# Mutating a minibinder against an anticodon-binding domain-containing protein

The target was an anticodon-binding domain-containing protein, possibly just one domain of it: MRKGKKAMFPLWLSPTQIRLIPVSEHFVDYAWEILDKIEEADIRVDLDDRDISMGKKIREAEKEWIPYIAVIGKEEKETGELAVRIRETGGRNNMGLDELIAEINEKTMGLPKKPLPLPKMLSKRAKFV

The starting design was a helical minibinder of 85 residues: HSSRMKELMEAFDYAAKALKNGENYKEALAEVKKLYKKIFGDPKEKKKLKDEIMEIVGDEEEAENVLKIIRRALEFLIEMLEENQ

Computed backbone of the complex, before any changes:
Amino acid sequence: MRKGKKAMFPLWLSPTQIRLIPVSEHFVDYAWEILDKIEEADIRVDLDDRDISMGKKIREAEKEWIPYIAVIGKEEKETGELAVRIRETGGRNNMGLDELIAEINEKTMGLPKKPLPLPKMLSKRAKFV
Amino acid sequence: HSSRMKELMEAFDYAAKALKNGENYKEALAEVKKLYKKIFGDPKEKKKLKDEIMEIVGDEEEAENVLKIIRRALEFLIEMLEENQ
Repeated sequence: MRKGKKAMFPLWLSPTQIRLIPVSEHFVDYAWEILDKIEEADIRVDLDDRDISMGKKIREAEKEWIPYIAVIGKEEKETGELAVRIRETGGRNNMGLDELIAEINEKTMGLPKKPLPLPKMLSKRAKFV
Repeated sequence: HSSRMKELMEAFDYAAKALKNGENYKEALAEVKKLYKKIFGDPKEKKKLKDEIMEIVGDEEEAENVLKIIRRALEFLIEMLEENQ
């Protein structure tokens, strides 16, 4: 694990590479559409579809060391962009979906890829604990 | 303090090189399996690793999450290296 300014797990080994966080249940179906597109690129993605606050979803994702947290609300659905929190830099960027996919593919180039080892919907994970 | 974390980072780096270069799969697999059993096959060793993580993150929930991620990463590496045997 890295000890720079913010500890992180190697991106290619992270079980989830992108966590999608809809700000409310009204955006879960749209987040699912984004999830399908990300999976087509062989990137490990999950979706926090739980009925809890956006702030709690983000805080828990950060405590799981999720490398890319993509928040999806009204503005994001209207623009087609994602509000992305990046663990490696500590930064927050608005990014197009293709731009996010390209960044992850560049950083994982030449390394093996495997499917997400967990259910993609976080609401279903509570049954596995 | 960080001897288990250092072992893990070295193993991750070695496995990454083996997978990228297409060589040393058996040696890398043996190292990863040995480390996995050492840490997760012994509650005392698992606790030492968790204590090391706690010194870094200072949060119980976060330390448990990091420990789970480490276990899954080692399992991923074992699977990937075995597929290349």

The site on the target combined a hydrophobic patch (F9, P10, W12, L13 and P15), a more polar stretch ending in a tryptophan (K63, E64 and W65), and a loop running from M109 to L118. At the start, the binder's first and fourth helices covered the patch and the loop, while binder residues between V57 and V66 gathered around target K63 and W65.

All structures and binding outcomes here were computed, and none was checked by experiment. Each trial was made on, and compared with, the best design so far, called the template.

1. The mutation M9F, in helix 1, was predicted to be neutral. The methionine had no stable contact with the target, and the phenylalanine only grazed target M8. The ring apparently found too little surface to matter, and the starting design remained the template.

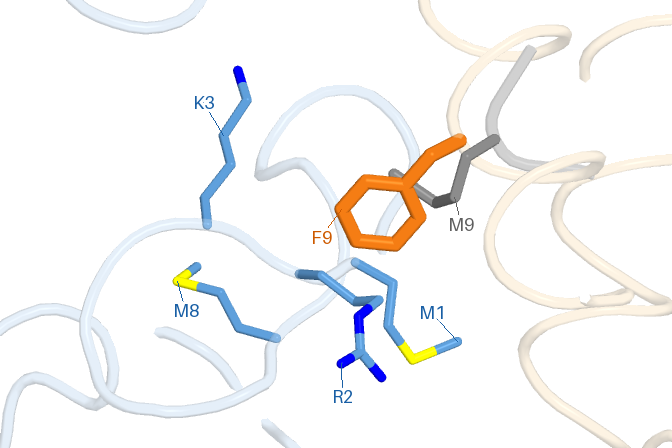
Binder mutation M9F, with the old side chain in gray, the new one in orange, and target M1, R2, K3 and M8 in blue. The close-ups each come from a single predicted structure, whose polar contacts are dashed; the text counts only contacts that most of the models share.

2. L19F, further along helix 1, was predicted to improve binding. The leucine had rested against target W12 and P112, and the phenylalanine kept the same partners. Aromatic rings pack well against both tryptophan and proline, so the gain may have come from a better fit to the same surface. This design became the template.

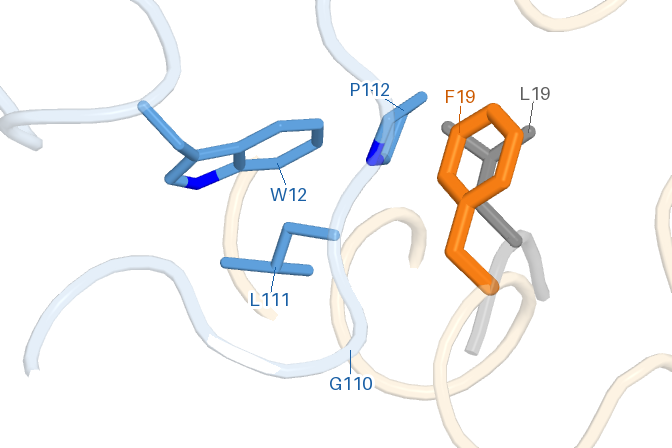
Binder mutation L19F beside target W12, G110, L111 and P112.

3. A design combining F12D, A15P, V57I and F76H was predicted to bind much more weakly. In the template, binder F12 lay against target P10 and L13, A15 brushed target W12, V57 met target W65, and F76 reached target R44 and K114. The variant could not be placed reliably on the target, so its contacts were unknown. A charge on the hydrophobic patch and a proline inside helix 1 were both plausible causes, but neither was tested alone.

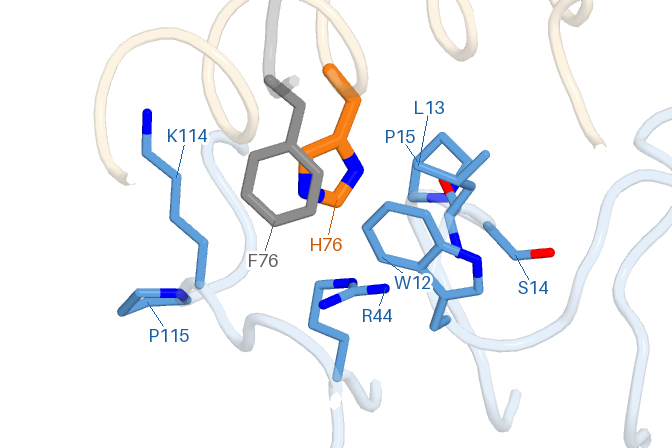
Binder mutation F76H among target residues including W12, L13, R44 and K114.

4. Together, D59M and E62Y were expected to reduce affinity sharply. Binder D59, in the loop before helix 4, had formed a salt bridge with target K63, whereas the methionine found no lasting partner. The tyrosine at binder position 62 still touched target K63 but lacked the glutamate's packing and hydrogen bond with target W65. Nearby, binder E61 lost its salt bridge to K63, and binder N65 lost its hydrogen bond to that lysine's backbone. New packing by binder M5 and I56 did not compensate, suggesting that the polar network was hard to replace.

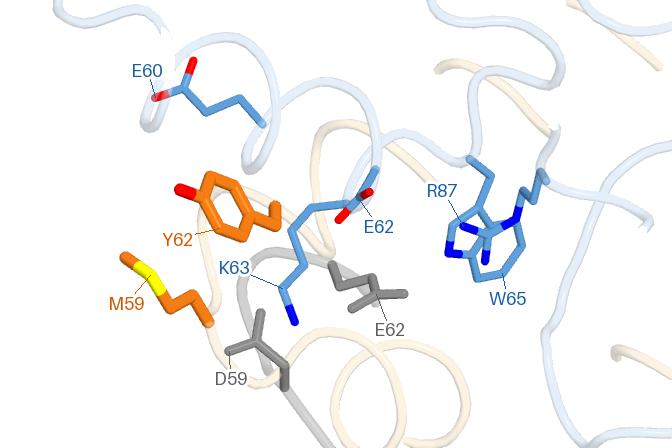
Binder mutations E62Y and D59M with target E60, E62, K63, W65 and R87.

5. A16R, in helix 1, was predicted to leave binding about the same. Like the alanine, the arginine lay against target W12, and it also reached target L111. Binder K20 gained a hydrogen bond to the backbone of target M109, while binder E61 came close to the like charge of target E60. These changes may have offset each other, and the mutation was not kept.

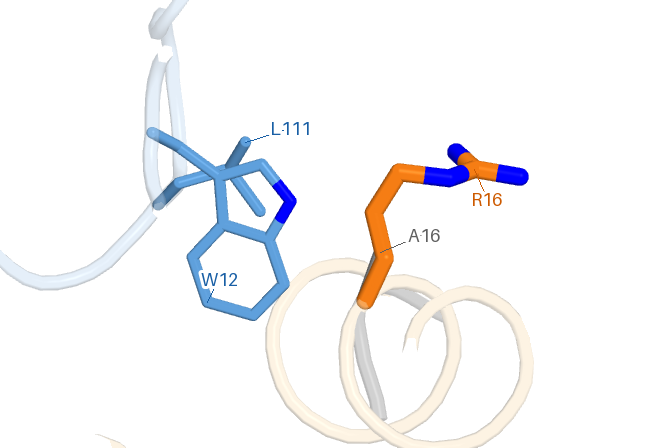
Binder mutation A16R next to target W12 and L111.

6. M9E was expected to have little effect on affinity. Neither the methionine nor the glutamate held a steady contact with the target, so the new charge could probably remain in water. The template stayed as it was.

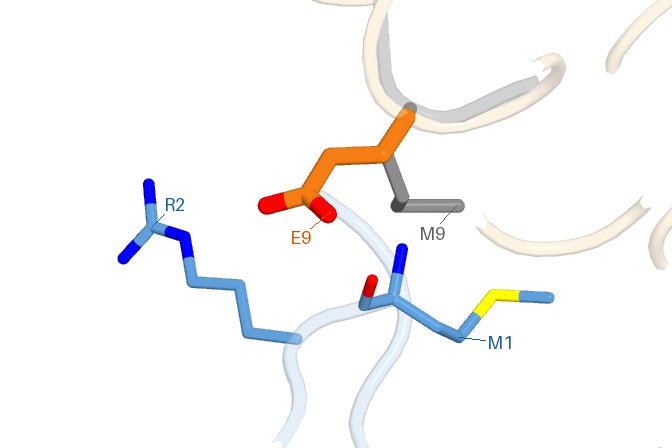
Binder mutation M9E with target M1 and R2.

7. A16V was predicted to impair binding. The valine kept the alanine's contact with target W12 and added target L111, just as arginine had, so contacts alone did not explain the result. One possibility is that valine, which branches close to the backbone, suited this spot in the helix less well than alanine or arginine.

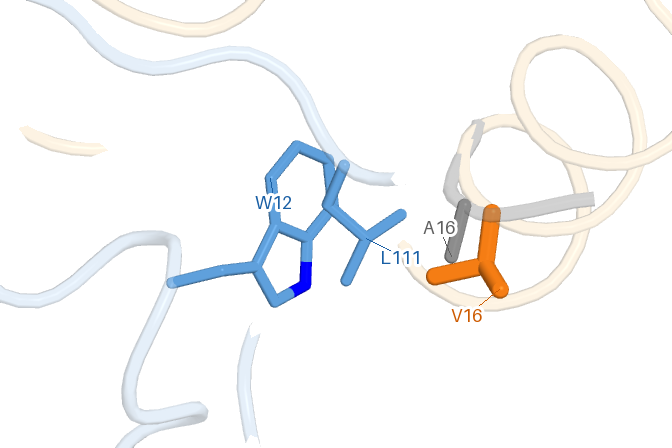
Binder mutation A16V next to target W12 and L111.

8. The set A15W, K20L, D59W and L77F was predicted to be strongly deleterious. Beforehand, binder A15 had grazed target W12, K20 had leaned on target L111, D59 had paired with target K63, and L77 had covered target W12 and L13. No dependable bound arrangement emerged afterwards. Crowding around target W12 and removal of the aspartate's charge might each have contributed, but their effects could not be separated.

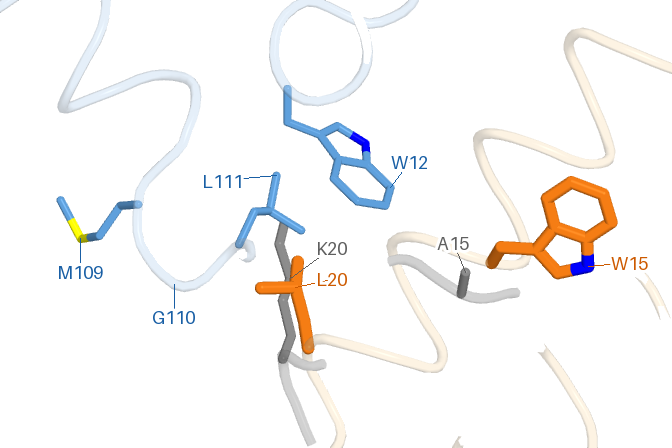
Binder mutations K20L and A15W with target W12, M109, G110 and L111.

9. Combining M9E, F19M, E61L and E62L was predicted to diminish binding greatly. The binder's position became too uncertain to assign new contacts. M9E had been neutral alone, which pointed toward the other mutations. F19M removed the ring that lay on target W12 and P112, and the leucines could supply neither the salt bridge from binder E61 to target K63 nor the hydrogen bond from binder E62 to target W65.

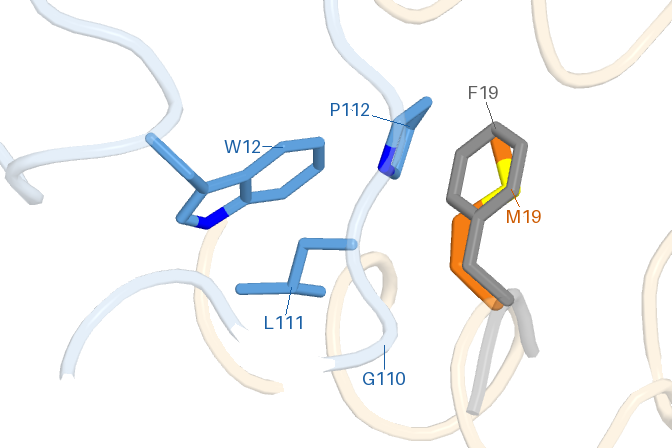
Binder mutation F19M beside target W12, G110, L111 and P112.

10. With M9F and L77I, the binder was predicted to bind more tightly. Where the methionine had made no steady contact, binder F9 now nestled against target M1, M8, F9 and P10. The isoleucine in helix 4 kept the leucine's partners, target W12 and L13. Binder A15, A73 and F76 gained packing on target W12, L13 and P112, respectively, although binder I69 left target E64 and binder E83 lost its salt bridge to target K114. M9F alone had been neutral in the starting design, so the ring may have needed I77, F19 or both to settle into place. Both mutations were carried forward.

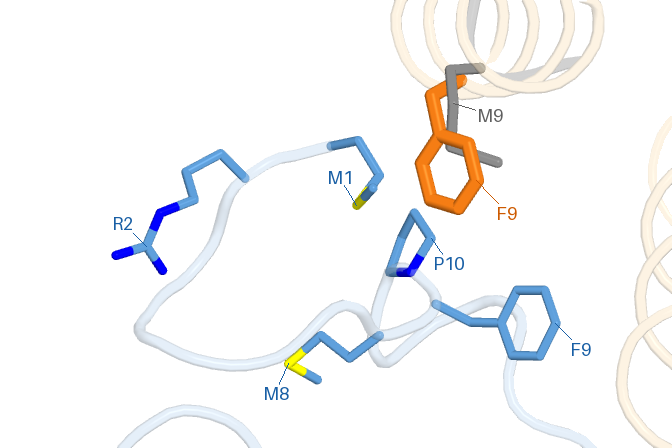
Binder mutation M9F with target M1, R2, M8, F9 and P10.

11. I69M, in helix 4, was predicted to be neutral. The methionine retained the isoleucine's contacts with target F9 and P15 and extended to target W65. Binder F12 and A73 picked up target F9 as binder V66 let go of it, and binder A15 lost its packing on target W12. This looked like a reshuffling of contacts with no net benefit, and the template kept I69.

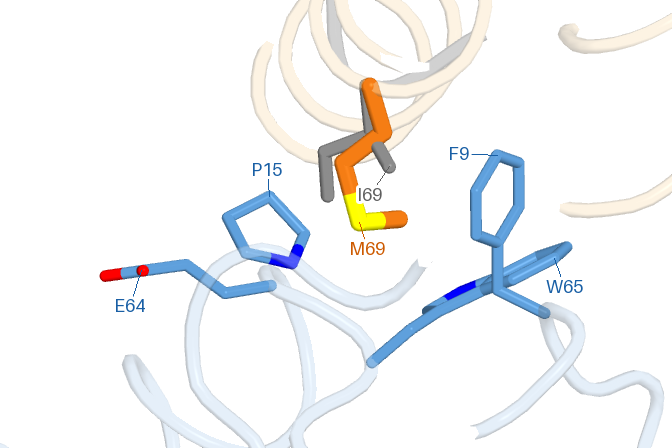
Binder mutation I69M among target F9, P15, E64 and W65.

12. V57Y, in helix 3, was expected to reduce affinity. Both valine and tyrosine sat against target W65, but with the tyrosine present, binder F9 lost its hold on target F9 and P10. The larger side chain may have nudged the binder enough to loosen packing elsewhere in the interface.

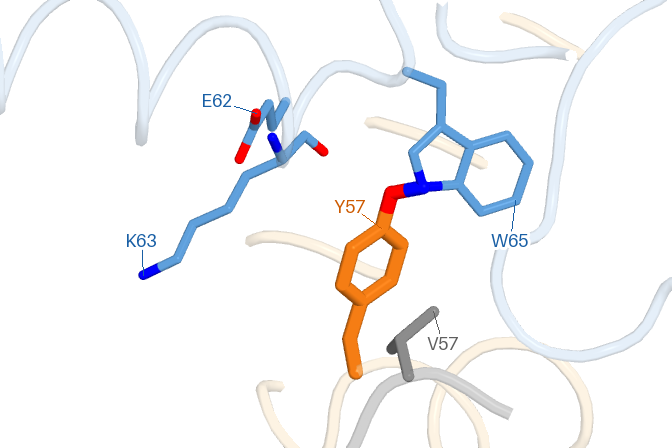
Binder mutation V57Y with target E62, K63 and W65.

13. The combination of R4L, K34R, I69M and R72M was predicted to boost binding. Binder positions 4 and 34 had no regular contact with the target before or after. M69 again added target W65 to its contacts with target F9 and P15. Binder R72 had touched target P15 and L118 in the starting design but had no stable partner in this template, whereas M72 lay against target P15, P117 and L118. A flexible, nonpolar side chain suits such a surface, and I69M alone had been neutral, so R72M was a likely contributor, though it was never isolated. All four mutations entered the template.

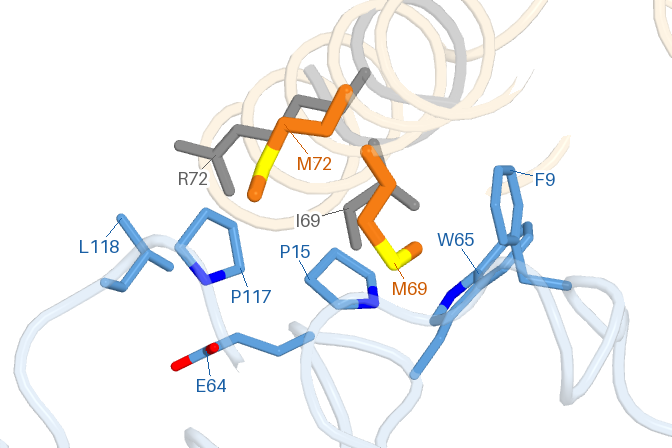
Binder mutations I69M and R72M with target F9, P15, E64, W65, P117 and L118.

14. F12W, I56Y, V57W and I77M together were predicted to impair binding severely. The tryptophans kept their predecessors' partners, with binder position 12 adding target P10 and position 57 adding target A7. Binder M77 stayed on target W12 and L13, and position 56 made no steady contact in either form. However, binder F9 came away from target F9 and P10, and binder M72 from target P117. The loss at binder F9 echoed V57Y, hinting that bulk at position 57 was again part of the problem.

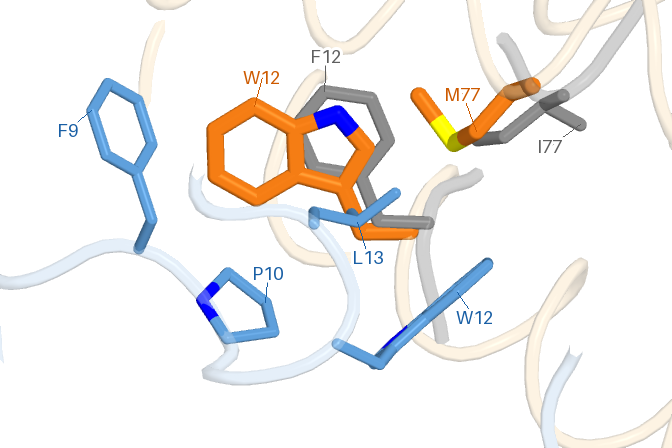
Binder mutations F12W and I77M with target F9, P10, W12 and L13.

15. A16P was predicted to diminish binding. The proline kept the alanine's contact with target W12 and added target L111, while binder F12 regained target P10, so lost packing was no obvious explanation. Proline lacks the backbone amide hydrogen that a helix uses for hydrogen bonding, and it may have strained helix 1. That reading also fit the other variants here, since alanine and arginine favor helices more than valine or proline do.

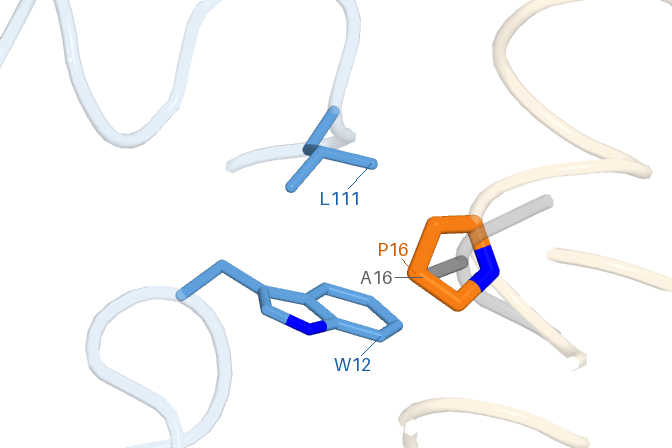
Binder mutation A16P next to target W12 and L111.

16. H1S, at the binder's N-terminus, was expected to leave affinity essentially unchanged. Neither histidine nor serine engaged the target from this loop position, and the mutation was not retained.

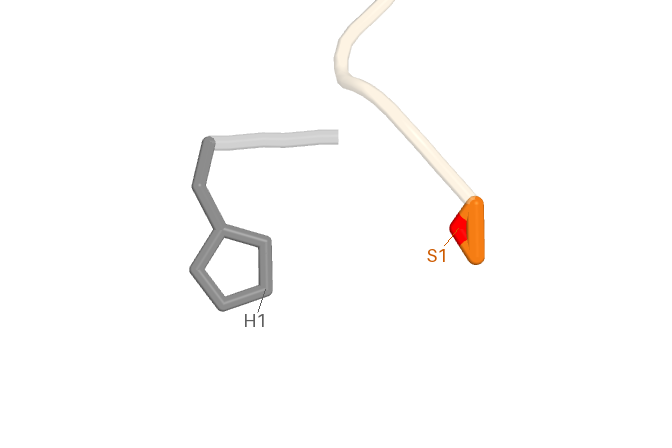
Binder mutation H1S, with the old binder laid onto the new pose and no target residue near enough to be drawn.

17. The set F12M, A16R, P43A and V57T was predicted to be neutral. Binder M12 preserved the phenylalanine's contacts with target F9 and L13. Binder R16 again spanned target W12 and L111, accompanied by the hydrogen bond from binder K20 to the backbone of target M109. Binder position 43 stayed out of the interface, and T57 only skimmed target W65, where the valine had packed. Small gains and losses may have cancelled, and the template was unchanged.

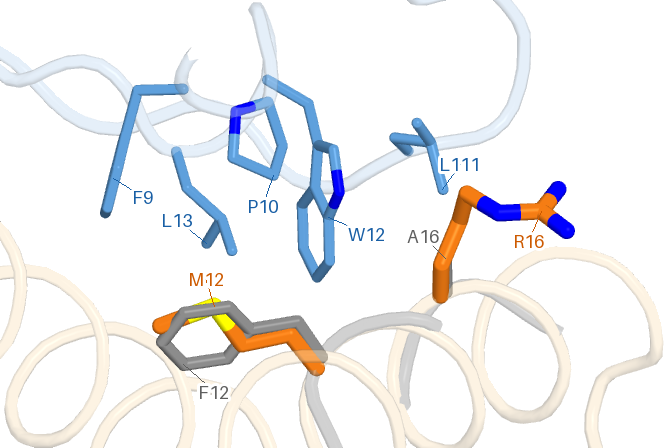
Binder mutations F12M and A16R with target F9, P10, W12, L13 and L111.

The best design overall came from trial 13 and carried R4L, M9F, L19F, K34R, I69M, R72M and L77I. It was predicted to bind much more tightly than the starting design, and its interface was modelled with confidence.

Its sequence was: HSSLMKELFEAFDYAAKAFKNGENYKEALAEVKRLYKKIFGDPKEKKKLKDEIMEIVGDEEEAENVLKMIRMALEFIIEMLEENQ

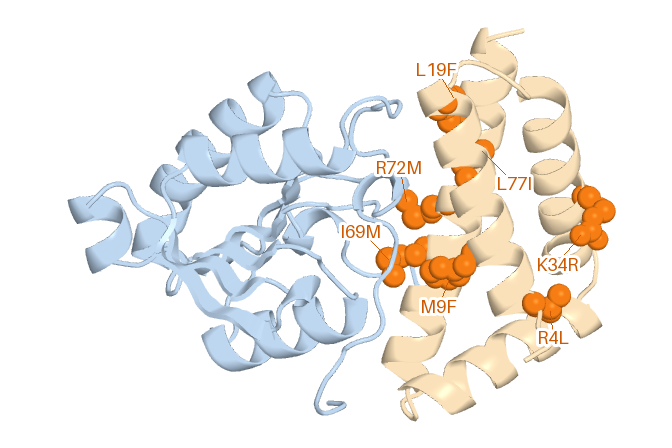
The final complex, with the target in pale blue, the binder in pale orange, and side chains that differ from the start as orange spheres.

For this target, the predictions favored a broad hydrophobic face built from helices 1 and 4. On helix 1, that meant an aromatic ring at binder position 19 against target W12 and P112, with nonpolar side chains at positions 9 and 12 covering target F9, P10 and L13. On helix 4, binder M69, I70, M72 and A73 covered the surface around target F9 and P15, while binder F76, I77 and M80 met the region of target W12, L13 and P112. Only L19F showed a predicted benefit on its own, and the other retained mutations arrived in groups.

Beside that face, the predictions favored keeping a polar cluster: acidic binder residues at 59 and 61 for target K63, a glutamate at 62 to hydrogen bond with target W65, and an asparagine at 65 for the backbone of target K63. They also favored a compact side chain such as valine at binder position 57, and a good helix former such as alanine or arginine at 16. The changes to avoid were valine or proline at 16, a large aromatic at 57 and, judging from combined mutations only, hydrophobic replacements for the acids around target K63.